Client: The target is a lasso peptide biosynthesis PqqD family chaperone from Actinomycetota.

Target sequence: MAETLTLKPGVLLTETEYGMALLDERTAEYWTLNPTAALVLRTLLDGHGTGRAAELLTERYEDVDPETAGEDVRRVVAELRAAGLVAAS

Starting nanobody, numbered sequentially along the chain: EVQLVESGGGLVQPGGSLRLSCAASGFTFSSYYMSWVRQAPGKGLEWIGRINNDGLTYYNPSLESLVTISRDNSKNTLYLQMNSLRAEDTATYYCARDKYDGEDVYKHSFDYWGQGTTVTVSS

Co-folded model of the target and the binder:
């Protein structure tokens, strides 16, 4: 099964000019995502896996190698999970 | 010492409008993002929105049609314009200094809060 994600109930997503914002309606806490994190989250919410997200990072950013992209994806996913914003689908 | 002091609250009729102010001191106001948060009686905190130091705004999607946040960096003042007020908008309204931490996913937290100003929407 591919590593895909869904937003947890009560989490609202808004696209921004520089990325995304996520609001947890239950706690009134919020997060903003830079362009890298926004690309990763958007890719996973679209039903693609972490491998695809890493590929897109290397395609978008000229000086990001595959190992660094993989680390970036894992870090973004870990931050989103630790914040209670996402669940595995 | 960081201080945030809200003002402009009071009694307002349904359908009315109100502008709240937040006077900031003790820090370089123009270098910080600022947020408005409210708390209705007996309810939890509800984030209203944020304004960046350059004026770009972000809103709670549930409130976006009702509110406008602005700032005047030369006066160290944050504003919240509210329109078409309803009884459910009765709350204490706080301004808060918004700071963030993270690498790619930034958690926003409020390290300083004002004491709040109360808005009551009632006939």

Consultant: All structures and binding outcomes here are predictions, with no measured affinities behind them.

Client: The first design is R50Y/Y58M, in the binder's CDR2. R50 hydrogen-bonds to and lies against target Y30, while Y58 touches target T16. What happens?

Consultant: Computed binding goes up, and this becomes the template, the design that further mutations build on. Y50 loses the hydrogen bond but contacts target Y30 and T32, and M58 reaches target T14, T16 and A21. Flexible methionine may fit that strand surface better, though neither mutation is tested alone.

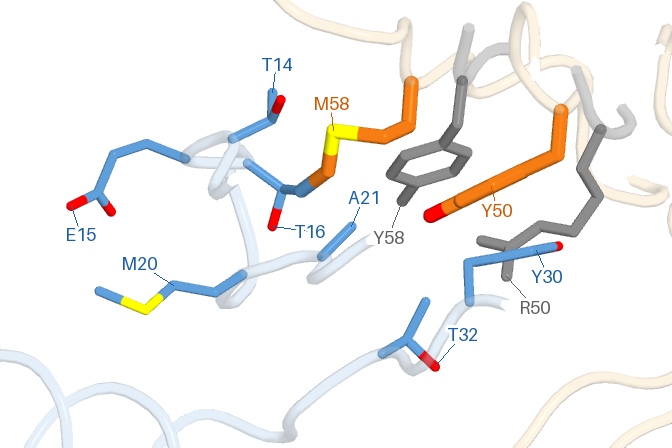
R50Y/Y58M, with old side chains gray, new ones orange and target residues, including T14, T16, A21, Y30 and T32, blue. The close-ups each come from a single predicted structure, whose polar contacts are dashed; the discussion ignores those that don't recur across predictions.

Client: What about D104Y/V105G in CDR3? D104 pairs backbones with target N34, makes another hydrogen bond to it, touches target V76 and forms a salt bridge with target R75. V105 nestles against target W31, L33, E79 and L80.

Consultant: Predicted affinity decreases sharply, so the template stays. No reliable binding pose emerges. Glycine probably leaves a largely hydrophobic patch uncovered, and the tyrosine may add to the damage.

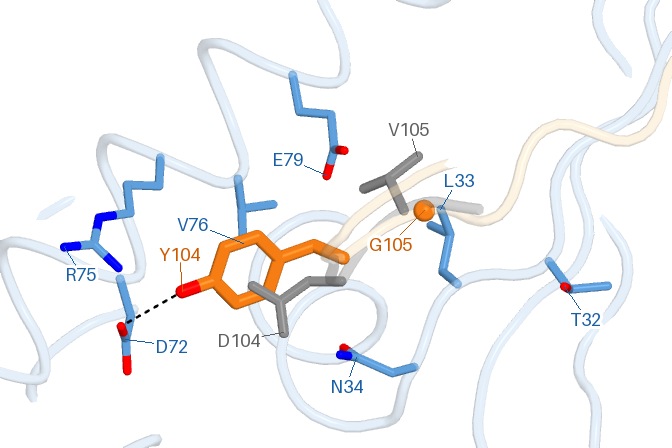
D104Y/V105G beside target L33, N34, R75, V76 and E79.

Client: And D104Y/H108G? Besides the aspartate at target N34 and R75, this changes H108, which pairs backbones with target Y30, hydrogen-bonds to target Y30 and T32, and touches target W31.

Consultant: The pair is predicted to be strongly deleterious and is dropped. The nanobody cannot be placed with confidence. Glycine removes the histidine ring and may loosen the backbone that runs along the target's strand.

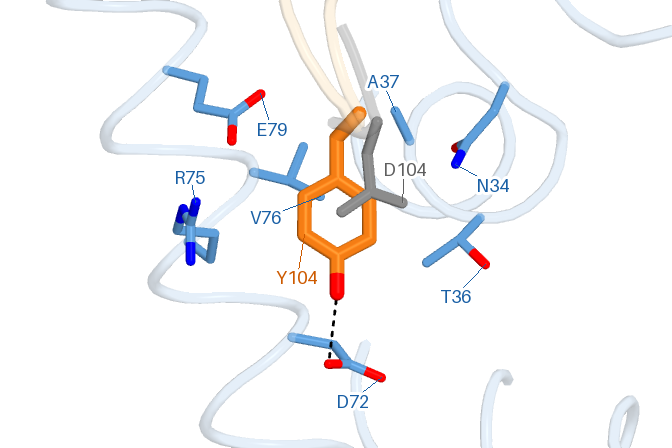
D104Y among target N34, T36, R75, V76 and E79.

Client: How does V105Y/K107Y fare? V105 covers the patch around target L33 and L80; K107 rests on target W31 and forms a salt bridge with target E29.

Consultant: Computed binding goes far down, leaving the template unchanged. With no trustworthy pose, I can only infer that tyrosine is too bulky for the valine's site, that the lost charge pair matters, or both.

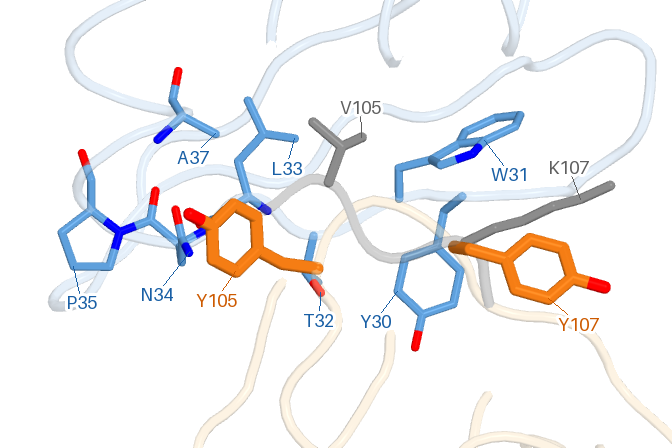
V105Y/K107Y laid onto the template's pose, near target Y30, W31, T32 and L33.

Client: Back in CDR2, consider Y50R/L56I. Y50 contacts target Y30 and T32, and L56 has no consistent contact with the target.

Consultant: Predicted affinity increases, and both mutations enter the template. The restored R50 leans on target Y30, I56 still makes no stable contact, and binder M58 gains contacts with target Y30 and T32. The loop may settle differently, but the contacts do not show which mutation is responsible.

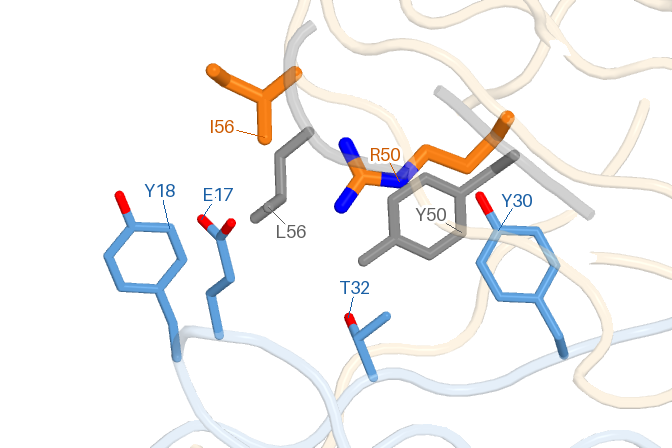
Y50R/L56I with target E17, Y18, Y30 and T32.

Client: Next is D98E/Y106S, in CDR3. D98 hydrogen-bonds to target Y30, while Y106 pairs backbones with target T32 and lies against it.

Consultant: This is predicted to be highly deleterious and is set aside. No dependable pose remains. Glutamate keeps the charge but adds a carbon, which may fit poorly beside target Y30; serine may also support the paired backbone less well.

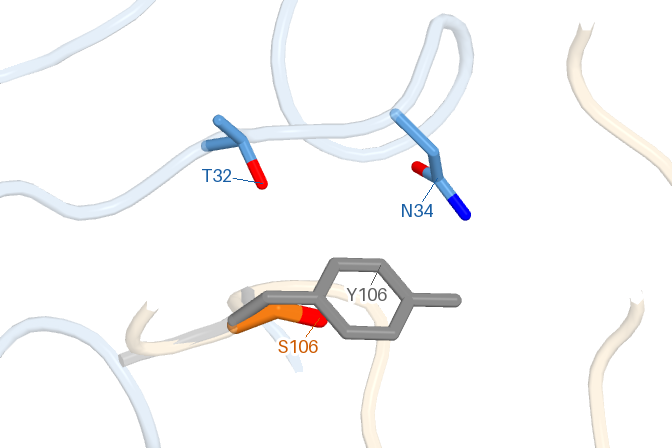
Y106S next to target T32 and N34.

Client: What does D104Y/H108G do on the updated template? D104 still engages target N34, R75 and V76, and H108 the target strand from Y30 to T32.

Consultant: Again computed binding goes down steeply, and the pair is not kept. The complex has no convincing arrangement, so the CDR2 changes apparently cannot compensate for this disruption of CDR3.

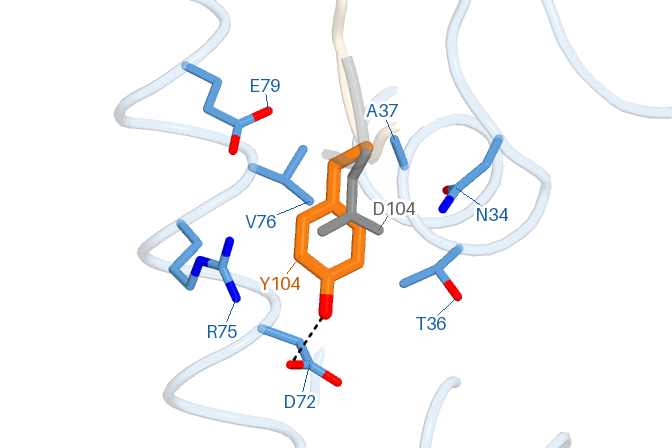
D104Y shown against target N34, D72, R75, V76 and E79.

Client: Take D104L/V105R, replacing the aspartate bonded to target N34 and the valine on target W31, L33 and L80, which also has a backbone hydrogen bond with target E79.

Consultant: Predicted affinity decreases greatly, and the template stands. The pose is unresolved. Although target E79 offers an opposite charge, a long, charged arginine probably suits the surrounding hydrophobic surface badly. Leucine's share is unknown.

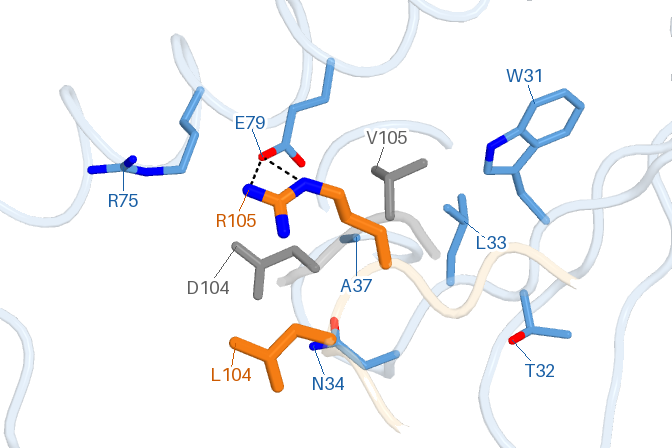
D104L/V105R near target W31, L33, N34, R75 and E79.

Client: And D104N/H108F? D104 has its polar contacts with target N34 and R75, and H108 its hydrogen bonds with target Y30 and T32.

Consultant: Together they are predicted to be severely deleterious, so neither stays. There is no credible pose. Both roughly preserve shape, which suggests that chemistry matters: phenylalanine, for instance, lacks histidine's hydrogen-bonding nitrogens.

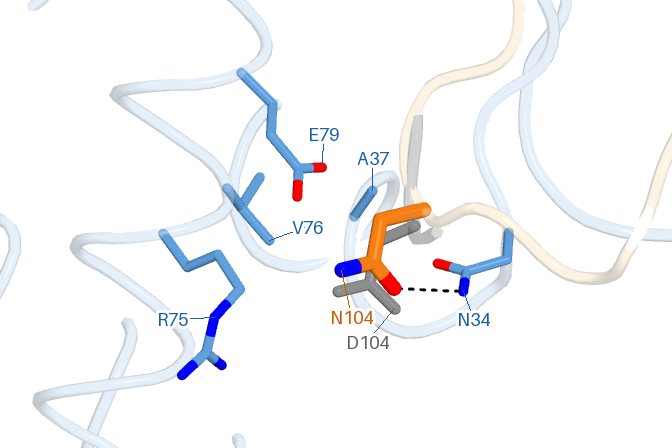
D104N alongside target N34, A37, R75, V76 and E79.

Client: D98S/D104W changes two aspartates, the first bonded to target Y30 and the second to target N34 and R75. What is the result?

Consultant: Computed binding goes down heavily, and we keep the template. The modelled placement is unreliable. Serine may be too short to reach target Y30, and tryptophan may crowd the neighboring target helices.

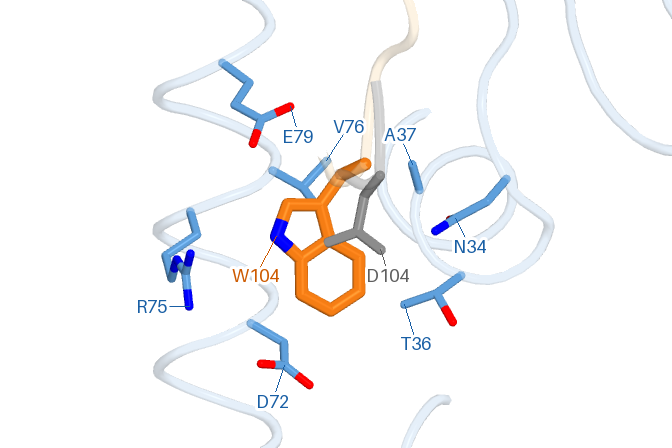
D104W amid target N34, T36, D72, R75 and E79.

Client: How about D104H/F110W? D104 bridges to target R75 and sits near the like-charged target E79. F110, also in CDR3, touches target Y30.

Consultant: Predicted affinity increases greatly, making this the new template. H104 keeps the backbone pairing with target N34, contacts target T36, R75 and V76, and hydrogen-bonds to target E79. W110 stays on target Y30. Binder I56 now reaches target Y18, while binder W47 and M58 lose target A28 and Y30, respectively. Exchanging repulsion for a hydrogen bond plausibly outweighs the lost salt bridge, though the larger ring at 110 may contribute too.

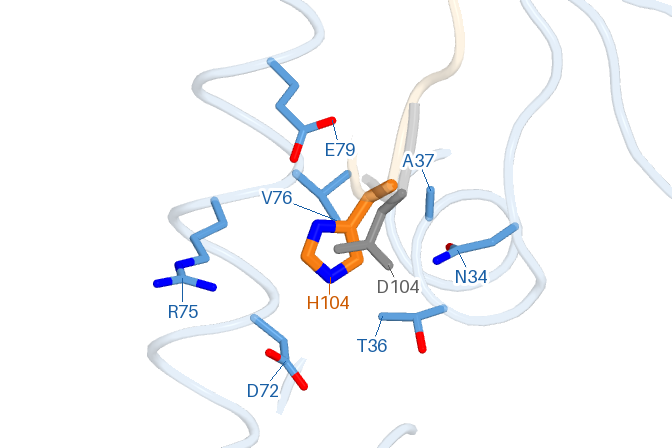
D104H with target N34, T36, R75, V76 and E79.

Client: Then M58F/H108G? M58 now lies across target G19, M20 and A21, and H108 still holds target Y30 and T32.

Consultant: That combination is predicted to be strongly deleterious and is discarded. It yields no firm pose. The result matches the earlier H108G designs, so it says little about phenylalanine at 58.

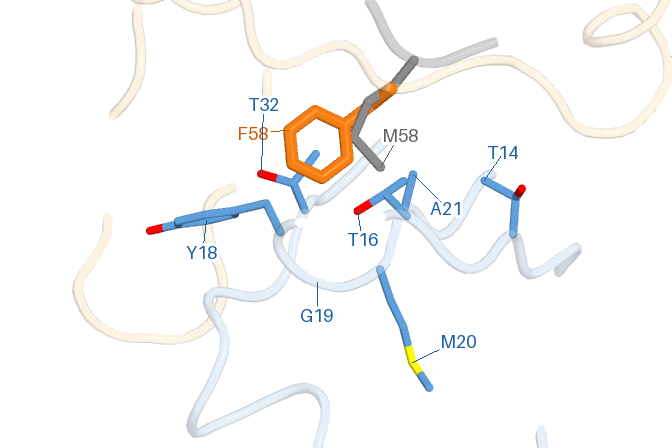
M58F beside target T16, G19, M20 and A21.

Client: What of Y106L/H108F? These residues pair backbones with target T32 and Y30, respectively, and H108 makes further hydrogen bonds to both.

Consultant: Computed binding goes down by a wide margin, and the template is retained. The binding geometry is uncertain. Both replacements could in principle keep backbone bonds, so I suspect the loss of the polar histidine ring, without excluding an effect of leucine.

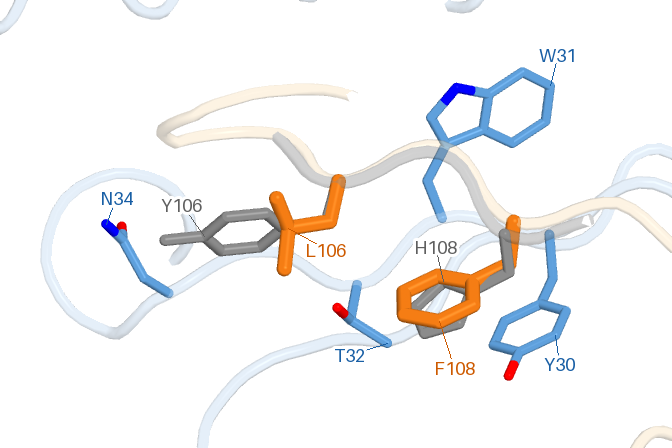
Y106L/H108F along target Y30, W31, T32 and N34.

Client: Consider H104G/Y106Q. H104 touches target N34, T36, R75, V76 and E79; Y106 has its backbone bond to target T32.

Consultant: Predicted affinity decreases steeply, so neither is adopted. Both backbone pairings survive, Q106 adds a hydrogen bond to target T32, and binder W110 reaches target A28. However, G104 loses all the histidine's other contacts, and binder V105 loses its backbone hydrogen bond with target E79. Backbone pairing alone seems insufficient here.

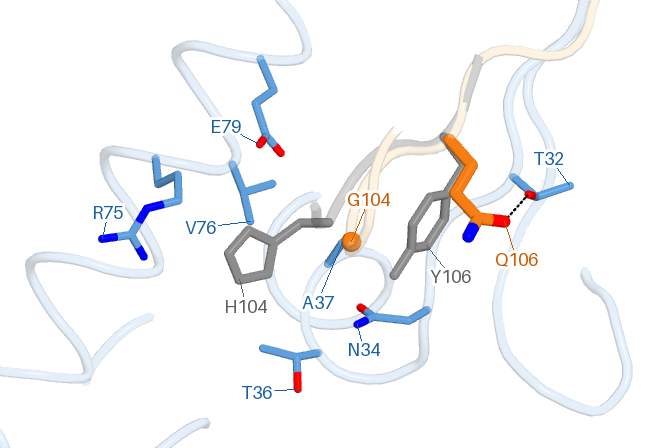
H104G/Y106Q near target T32, N34, T36, R75 and E79.

Client: And R50Y/D98E? Both current residues contact target Y30, D98 with a hydrogen bond.

Consultant: The design is predicted to be highly deleterious and goes no further. Y50 and E98 preserve those contacts, so the local picture does not explain it. Binder H104, though, loses its packing against target N34 and T36 and a hydrogen bond to target E79. The longer glutamate may displace CDR3.

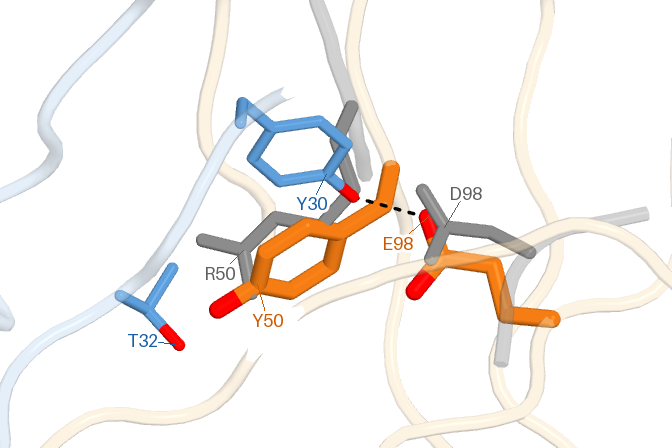
R50Y/D98E by target Y30 and T32.

Client: What happens with M58D/H108G? M58 covers target G19 through A21, and H108 target Y30 through T32.

Consultant: Computed binding goes down sharply; the template holds. No pose is dependable. On top of losing the histidine, placing a charge against a mostly nonpolar stretch is probably costly.

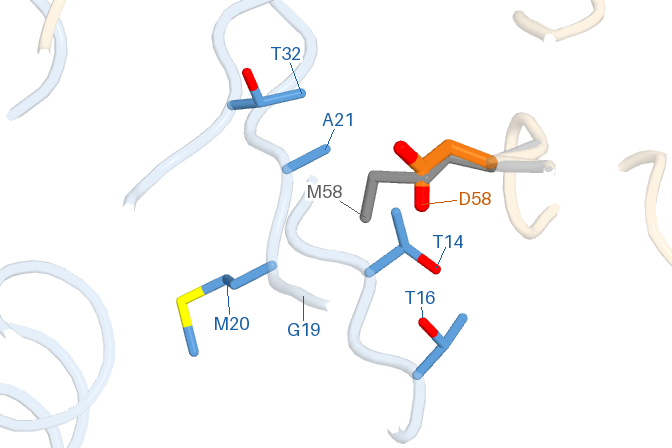
M58D laid onto the template's pose, with target T14, G19, M20 and A21.

Client: How does D98E/E103G compare? D98 bonds to target Y30, and E103, in CDR3, lies near the like-charged target E79.

Consultant: Predicted affinity decreases by a lot, and both are left out. The complex is poorly defined. Any relief of repulsion seems outweighed by the longer acid at 98 or the flexibility glycine adds.

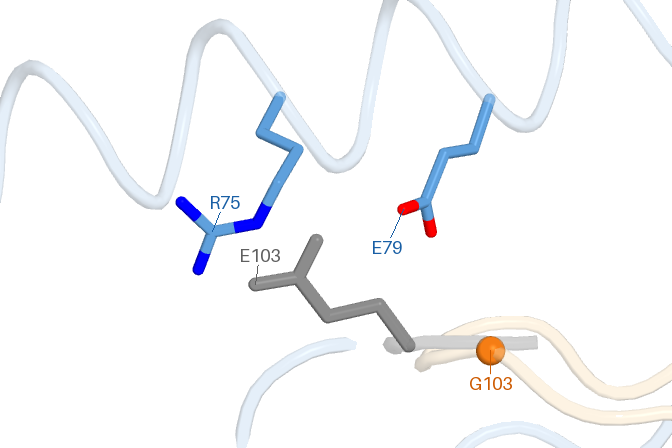
E103G next to target R75 and E79.

Client: And R50K/Y106D? R50 rests on target Y30, and Y106 pairs backbones with target T32.

Consultant: This pair is predicted to be severely deleterious and is not carried forward. It gives no clear pose. Lysine lacks arginine's flat group for lying against a ring, and aspartate generally favors strands less than tyrosine does; either could matter.

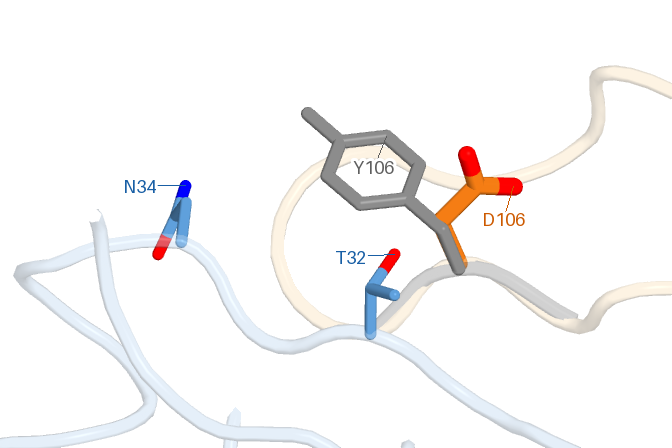
Y106D alongside target T32 and N34.

Client: What about D98Q/W110N? Both existing side chains touch target Y30, and D98 hydrogen-bonds to it.

Consultant: Computed binding goes far down, so the template remains. Lacking a reliable pose, I can only suggest that a longer, neutral residue at 98 and a small polar one at 110 leave target Y30 poorly enclosed.

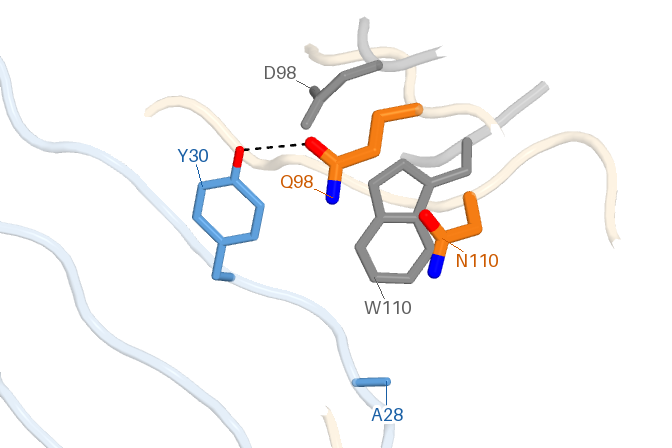
D98Q/W110N with target A28 and Y30.

Client: Which design ranks highest overall?

Consultant: The one carrying L56I/Y58M/D104H/F110W. Its predicted affinity is far above that of the start, and its interface is modelled with confidence.

Its sequence: EVQLVESGGGLVQPGGSLRLSCAASGFTFSSYYMSWVRQAPGKGLEWIGRINNDGITMYNPSLESLVTISRDNSKNTLYLQMNSLRAEDTATYYCARDKYDGEHVYKHSWDYWGQGTTVTVSS

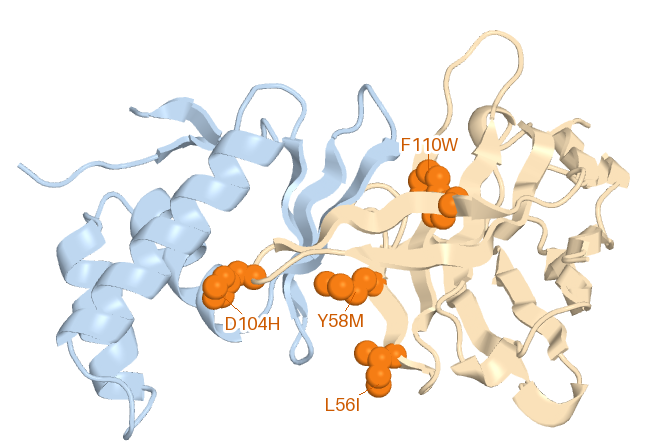
The whole final complex, with the target pale blue, the binder pale orange and side chains that differ from the start as orange spheres.

Client: So what does this target want from a binder?

Consultant: The predictions favor a CDR3 that runs along the target's strand, with binder 104, 106 and 108 pairing backbones with target N34, T32 and Y30. They favor histidine at 104 to hydrogen-bond to target E79, compact hydrophobic valine at 105 for target W31, L33 and L80, tyrosine at 106, a positive charge at 107 opposite target E29, and histidine's polar ring at 108.

Target Y30 is a hub, surrounded by binder W47, R50, D98, H108 and W110; a short acid at 98 and an aromatic ring at 110 appear to suit it. In CDR2, nonpolar I56 and M58 cover target Y18 through A21, while framework N60 and P61 touch target L12, T14 and L23.

Because the mutations come in pairs, these individual preferences are inferences. With that limit, the predictions favor avoiding glycine at binder 103, 104, 105 and 108, bulk or charge at 105, phenylalanine at 108, and any change of side-chain length at 98.